Mutating an antibody against a Galbibacter lipocalin

The target is a lipocalin family protein from Galbibacter, or possibly one domain of it: MKRFLFFSLLTLFITFTSCSNDDDGYTPYNQRLIGQWFLTGVTQNGMLTAPDECTSQTYLNFVNLEDVITQSYGKDMNDVCNSTAAEAFKYAVSENLQLVLFDDEEAFNIFDIIDLTGNELTIEDSGNGIQLVFQK

The starting antibody Fv, numbered sequentially along its heavy (H:) and light (L:) chains, with unprefixed residues below belonging to the target: VH: EVQLVQSGAEVKKPGESLRISCKGSGYSFTYRAIEWVRQMPGKGLEWMGDILPYNSGTTYSPSFQGHVTISADKSISTAYLQWSSLKASDTAMYYCARQRGAKSLALGYWGQGTLVTVSS VL: DIVMTQTPLSLPVTPGEPASISCKSSQSLLYELSGKNGLTWYLQKPGQSPQLLIYWASNRASGVPDRFSGSGSGTDFTLKISRVEAEDVGVYYCQNSYTALITFGQGTKLEIK

A model of the two together, with the target as the first chain:
Amino acid sequence: MKRFLFFSLLTLFITFTSCSNDDDGYTPYNQRLIGQWFLTGVTQNGMLTAPDECTSQTYLNFVNLEDVITQSYGKDMNDVCNSTAAEAFKYAVSENLQLVLFDDEEAFNIFDIIDLTGNELTIEDSGNGIQLVFQK
Amino acid sequence: EVQLVQSGAEVKKPGESLRISCKGSGYSFTYRAIEWVRQMPGKGLEWMGDILPYNSGTTYSPSFQGHVTISADKSISTAYLQWSSLKASDTAMYYCARQRGAKSLALGYWGQGTLVTVSS
Amino acid sequence: DIVMTQTPLSLPVTPGEPASISCKSSQSLLYELSGKNGLTWYLQKPGQSPQLLIYWASNRASGVPDRFSGSGSGTDFTLKISRVEAEDVGVYYCQNSYTALITFGQGTKLEIK
């Protein structure tokens, strides 16, 4: 039986071309995203499962309408909790309901927003079929 | 072009304080962590810690926790490494570095180094 | 802390011949969901700052000649130079780029013999 594997949210996606032509921060979704969201579900072996106590510290912190901080946590082979470095980005939500993380150096992560309520965010990397569920 | 420019070499005596600097340019300084790396004479590289200027969040190597202070002033795009009381064993080259880009902990940009010599 | 162990520590090479440096980590550096390995290689030429050679175990950094290649996964990684040139002299380091607590190997000094 596999443990939750350490991963970085930022390694799950291939960065591609620019955002859509007419979406420059779809403000109503940005406002709903504000806050700190902790990971509560990860697709693993085709099943959406709850992470362990270490991995569940993984977060997206939408600090304001423009900025997000993220950090990933996971257990190593010795069952010790480790993390990636915290990283800061700009973010936007496209008209196609894609969450885009970017900076002035071309890096983009594109997640499909599958669901967004007042306290639950589900995003998906459709290239890998991995869903991530966060709660605030 | 991304550049990290460090303050000049220092010659100090044991017990003195010191603050050295690393100024970043050519990128959005606030959004990228600055790493500090020590290299003692004739020795390898040792990571000391880092700071994310956005929120001044710091992480220290266990070997350096409590021995140095890492800080930043994002208004002037500058990170600092600081000792309150230098020891002869602090004699080393000190580098600042920044990750190559988002999504990577690889250090793509390095300062030129600051040589610190601590002797009586 | 993840311990990074390099072999050999000293590597004399005749120009034009290949070189190989091993780096082993005390635990896996594989992000299994993405398939990427958090392993980085640097060269520090005499009197210079370190320079990035390879990231994610096998990706060459910009401007790095294709005679340099990285391979491996999990705990075992290798840097190869297909034909050593005089400007390749210096100390090579591997780095744990898997967790925020960065650690380096001891270094491998490559010299022309």

All structures and binding effects here are inferred by computation rather than observed.

The first candidate is H:p.Gly101Lys + H:p.Gly108Asp, both in CDR-H3. H:Gly101 only grazes Glu105, and H:Gly108 has no lasting contact. With these mutations, the complex is predicted to form far more readily, and both are kept. H:Lys101 lies against Glu87, Phe89 and Phe108, hydrogen-bonds to the Ala88 backbone and forms a salt bridge with Asp103, while H:Asp108 stays off the target. Lysine plausibly suits this acidic and aromatic patch, but neither mutation can claim the gain alone.

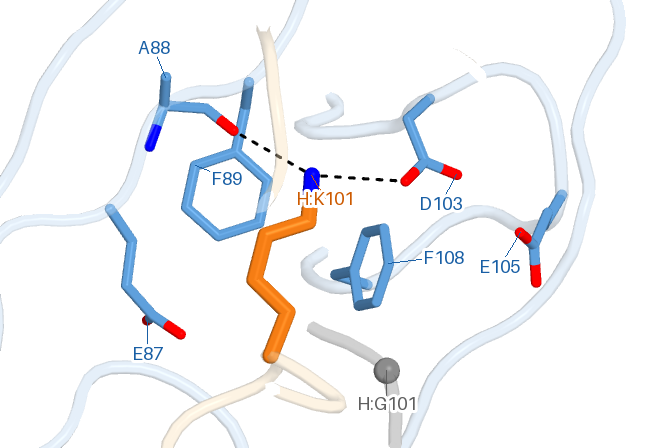
H:p.Gly101Lys near Glu87, Phe89, Asp103 and Phe108, with the old residue in gray, the new in orange and the target's residues in blue. The close-ups each come from a single predicted structure, whose polar contacts are dashed; the text goes by what most predictions agree on, which may be fewer bonds.

Next is H:p.Ser28Arg in CDR-H1, where the serine hydrogen-bonds to the loop residue Asp104 through both backbone and side chain. This variant is a far weaker predicted binder than the best design so far. It has no reliable modelled placement on the target. Arginine complements aspartate in charge, but this spot probably needs a short hydrogen-bonding group.

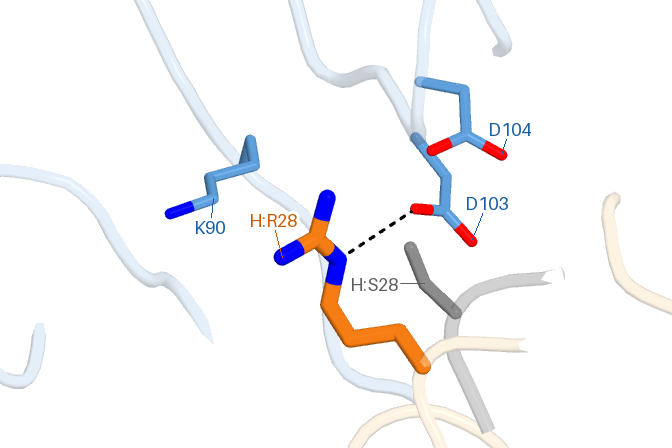
H:p.Ser28Arg with Lys90, Asp103 and Asp104.

In H:p.Leu52Phe + L:p.Tyr98Phe, the CDR-H2 leucine rests on Ala86 and Ala88, and the CDR-L3 tyrosine brushes Thr84. The predicted complex is looser than with the best design so far. H:Phe52 touches both alanines and adds Glu87, while L:Phe98 skims the target's Phe6. The ring may fit this surface less well than leucine, though the light-chain mutation could share the blame.

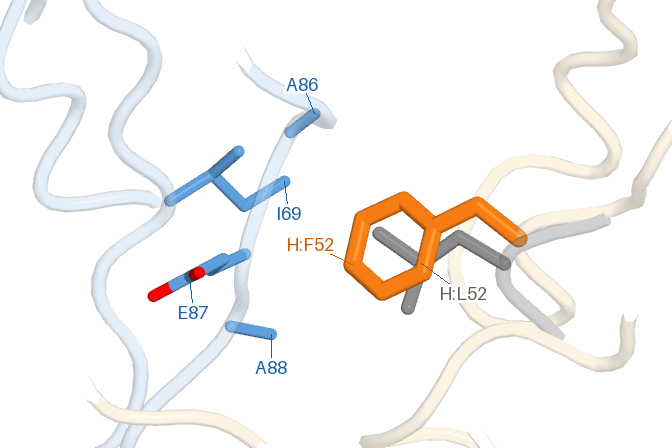
H:p.Leu52Phe with Ile69, Ala86, Glu87 and Ala88.

H:p.Tyr27Val + H:p.Arg98Leu replaces a CDR-H1 tyrosine at the fringe of Asp104 and Glu105, and a CDR-H3 arginine salt-bridged to Glu105. Predicted binding suffers badly, and the mutations are dropped. No dependable pose emerges. Leucine cannot pair with a carboxylate, and valine may support CDR-H1 less well, so either could be responsible.

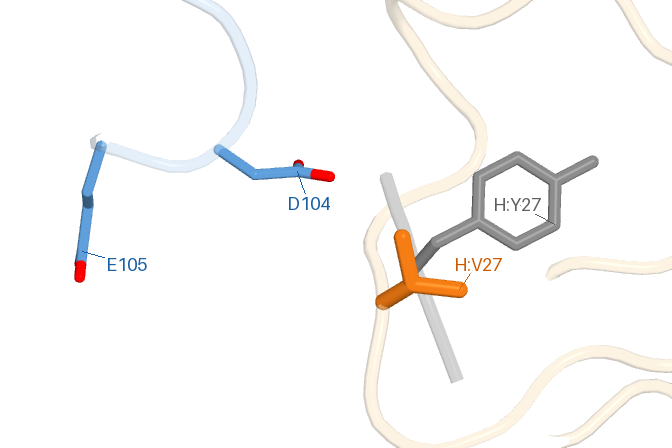
H:p.Tyr27Val with Asp104 and Glu105.

H:p.Leu105Gly + L:p.Ala61Phe alters a CDR-H3 leucine that just reaches Ala85 and a CDR-L2 alanine with no steady contact. Modelled binding is improved, and both mutations carry forward. Neither new residue holds on to the target, so the contacts do not explain the gain.

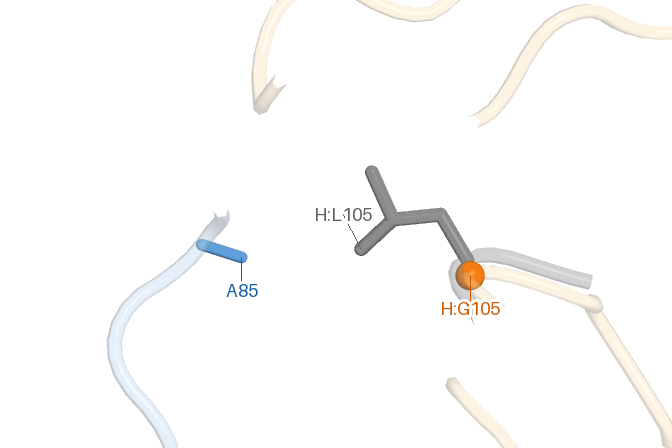
H:p.Leu105Gly with Ala85.

The next candidate, L:p.Tyr31Arg, changes a CDR-L1 tyrosine that glances off Thr84. Upon this mutation, the complex is expected to form more readily, giving a new best design so far. The arginine makes equally little of Thr84. Elsewhere, L:Leu33 settles on Val42 and H:Arg32 loses a salt bridge to Glu106, but neither shift clearly accounts for the result.

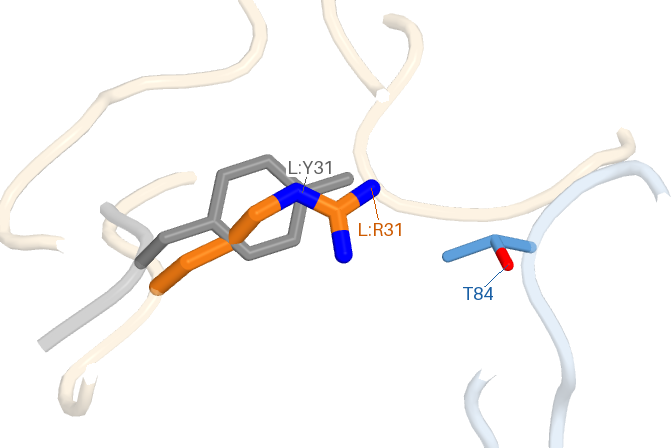
L:p.Tyr31Arg with Thr84.

H:p.Arg100Phe + H:p.Lys103Gly removes two charges from CDR-H3. The arginine pairs with Glu106, and the lysine hydrogen-bonds to Ser72 and, through its backbone, to Glu87. The variant is predicted to be about as effective a binder, and is not adopted. H:Phe100 finds no stable partner and neighboring residues lose some packing, but H:Gly103 keeps the backbone bond. Both original side chains appear dispensable.

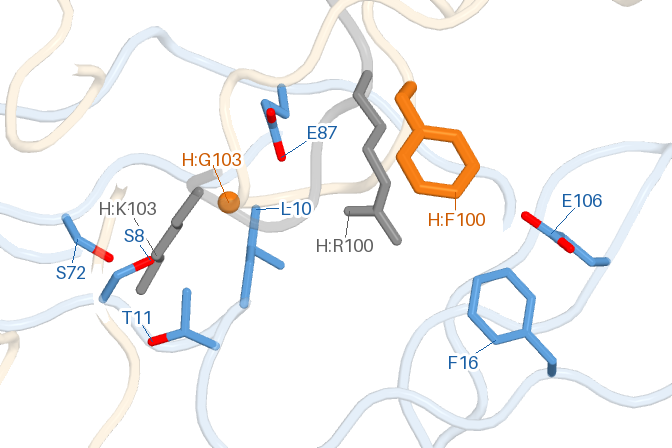
H:p.Arg100Phe + H:p.Lys103Gly with target residues including Ser72, Glu87 and Glu106.

L:p.Arg31Tyr + L:p.Glu32Asp restores tyrosine where arginine brushes Thr84 and shortens a glutamate that has no regular partner. The modelled complex is likely about as tight as with the best design so far, which stays. L:Tyr31 rests on Thr84, L:Asp32 remains free, and L:Leu33 leaves Val42. This casts some doubt on the earlier benefit of arginine.

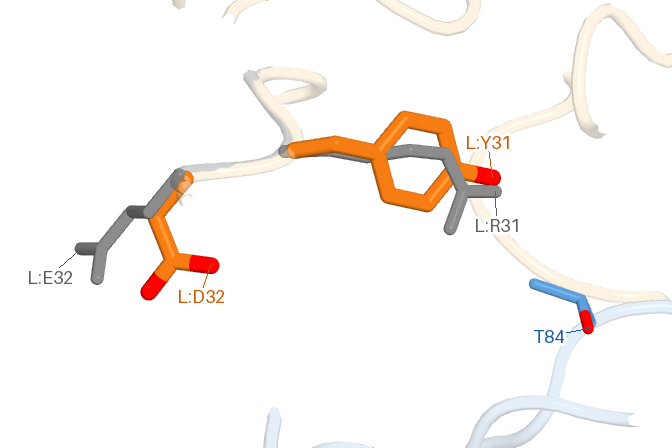
L:p.Arg31Tyr + L:p.Glu32Asp with Thr84.

H:p.Tyr54Asp changes a CDR-H2 tyrosine that covers Val63, Asp67, Ile69 and Ala88 and hydrogen-bonds to Asp67. Predicted binding suffers heavily. The variant finds no convincing pose. Aspartate probably fails twice here, giving up the ring's hydrophobic packing and bringing a negative charge near Asp67.

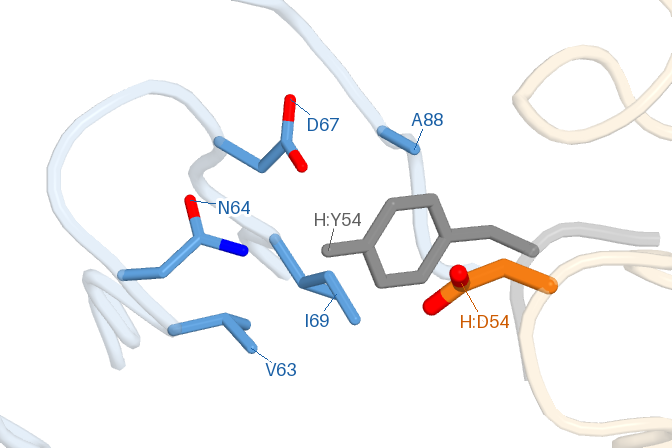
H:p.Tyr54Asp laid onto the earlier design's pose, with Val63, Asn64, Asp67, Ile69 and Ala88.

H:p.Leu52Arg + H:p.Tyr54Trp replaces that same tyrosine along with the leucine on Ala86 and Ala88. Computed binding is severely impaired, and the pair is discarded. The antibody's position on the target becomes uncertain. Arginine seems ill suited to two alanines, and tryptophan is bulkier than tyrosine and lacks its hydroxyl, but their effects cannot be separated.

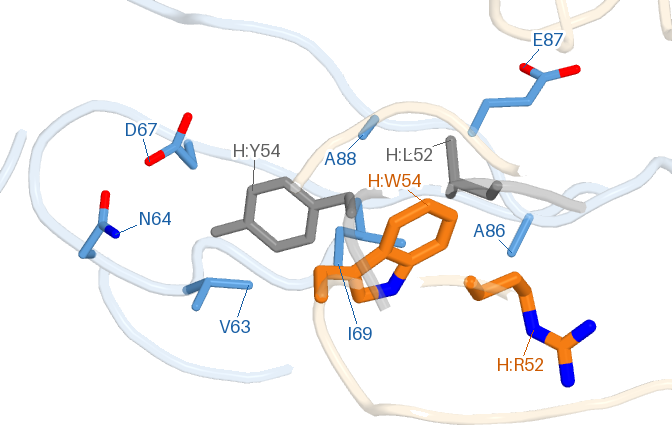
H:p.Leu52Arg + H:p.Tyr54Trp with target residues including Val63, Asp67, Ile69, Ala86 and Ala88.

H:p.Lys101Gly + H:p.Lys103Gly removes the lysine that engages Glu87, Ala88, Phe89, Asp103 and Phe108, and the one bonded to Ser72 and Glu87. The complex is predicted to form about as readily, so the best design so far stands. H:Gly101 only skims Glu87 and Phe108, H:Gly103 retains its backbone bond, and H:Ser28 loses its backbone bond to Asp104. Despite its many contacts, H:Lys101 seems unnecessary in this setting, which leaves the source of the first candidate's gain open.

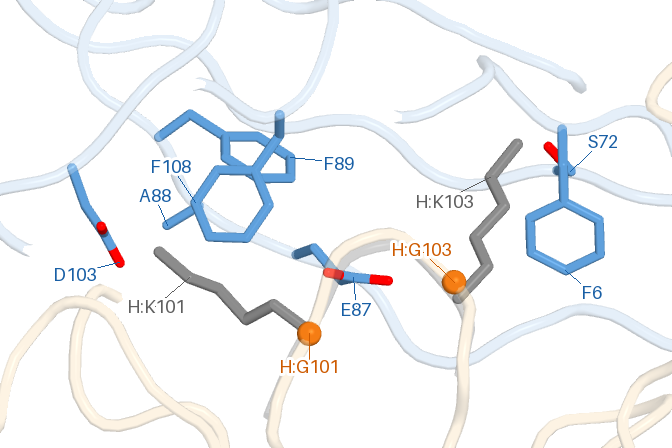
H:p.Lys101Gly + H:p.Lys103Gly with target residues including Ser72, Glu87, Phe89, Asp103 and Phe108.

H:p.Tyr54Asn + L:p.Gln27Met changes the tyrosine spanning Val63, Asp67, Ile69 and Ala88, plus a CDR-L1 glutamine resting on Met77. This candidate is a much weaker predicted binder than the best design so far. H:Asn54 keeps Ile69 and Ala88 but loses Val63 and Asp67, while L:Met27 touches Asp76 and Met77. The missing tyrosine is the likelier cause, since aspartate alone at that position is also very costly.

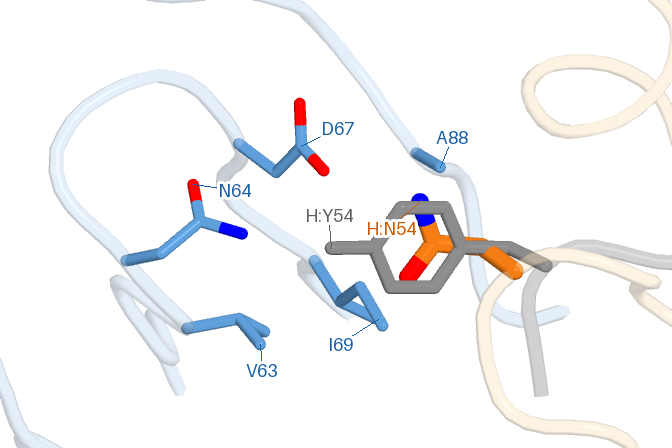
H:p.Tyr54Asn with Val63, Asn64, Asp67, Ile69 and Ala88.

L:p.Glu32Asp now appears alone, at a CDR-L1 position with no persistent contact. The computed complex is likely no different in strength, and the glutamate stays. Aspartate also sits clear of the target, which presumably makes this conservative swap harmless.

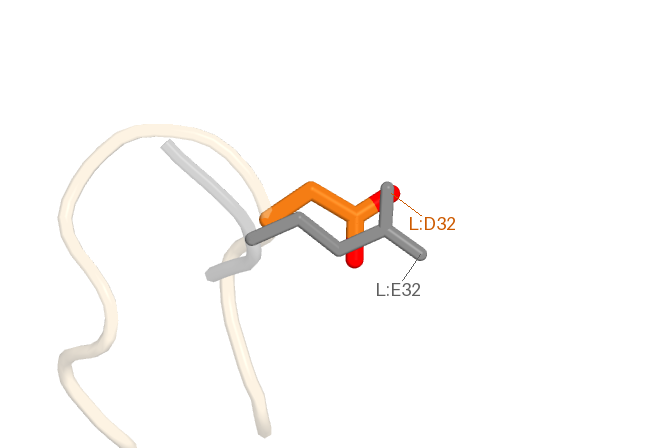
L:p.Glu32Asp, with no target residue close enough to be drawn.

H:p.Arg32Asn replaces a CDR-H1 arginine that forms salt bridges with Asp103 and Glu105. Predicted binding suffers, and the arginine is retained. Asparagine only grazes Asp103 and Asp104, and the pose shifts. H:Arg100 picks up Asp103, but H:Arg98 loses Glu105 and H:Ala102 loses its backbone bond to Glu87. A long, positive side chain here probably anchors the antibody on the acidic stretch.

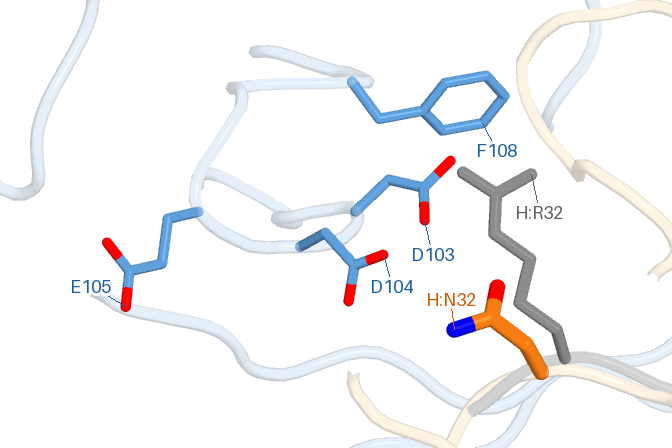
H:p.Arg32Asn with Asp103, Asp104, Glu105 and Phe108.

H:p.Leu52Ile swaps the leucine on Ala86 and Ala88 for its isomer. Modelled binding is greatly impaired. Isoleucine touches Glu87 instead of either alanine, and although L:Glu32 gains a salt bridge to Arg3, L:Leu33 leaves Val42. Isoleucine branches closer to the backbone, so shape seems to matter beyond hydrophobicity, consistent with the poorer phenylalanine and arginine candidates.

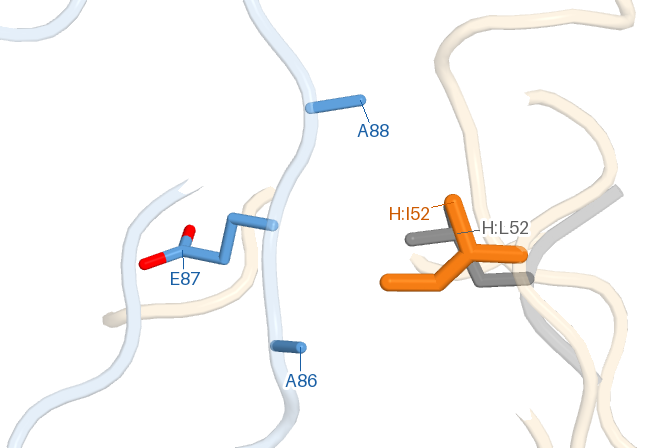
H:p.Leu52Ile with Ala86, Glu87 and Ala88.

The best design overall is the sixth candidate, carrying H:p.Gly101Lys + H:p.Leu105Gly + H:p.Gly108Asp + L:p.Tyr31Arg + L:p.Ala61Phe. It is predicted to bind far better than the start, with a confidently modelled interface: VH: EVQLVQSGAEVKKPGESLRISCKGSGYSFTYRAIEWVRQMPGKGLEWMGDILPYNSGTTYSPSFQGHVTISADKSISTAYLQWSSLKASDTAMYYCARQRKAKSGALDYWGQGTLVTVSS VL: DIVMTQTPLSLPVTPGEPASISCKSSQSLLRELSGKNGLTWYLQKPGQSPQLLIYWASNRFSGVPDRFSGSGSGTDFTLKISRVEAEDVGVYYCQNSYTALITFGQGTKLEIK

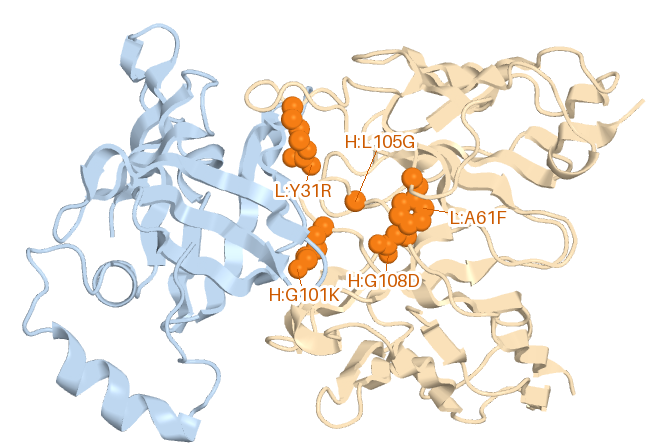
The whole final complex, with the target in pale blue, the binder in pale orange and side chains that differ from the start as orange spheres.

The predictions favor a binder that grips two neighboring surfaces with its heavy chain. On the acidic stretch from Asp103 to Glu105, they favor a small hydrogen-bonding serine at H:28, a long, positive arginine at H:32 and, less certainly, arginine at H:98. On the largely hydrophobic surface of Val63, Ile69, Ala86 and Ala88, they favor leucine at H:52 and tyrosine at H:54, whose hydroxyl reaches Asp67. H:Tyr31, backbone bonds from CDR-H3 to Glu87 and the bond from L:Ala100 to Ser83 also line the modelled interface, though their importance is untested.

The side chains at H:100, H:101, H:103, L:31 and L:32 look more forgiving. The changes to avoid are arginine at H:28, a short neutral residue at H:32, a differently shaped one at H:52, and a small polar or acidic one at H:54.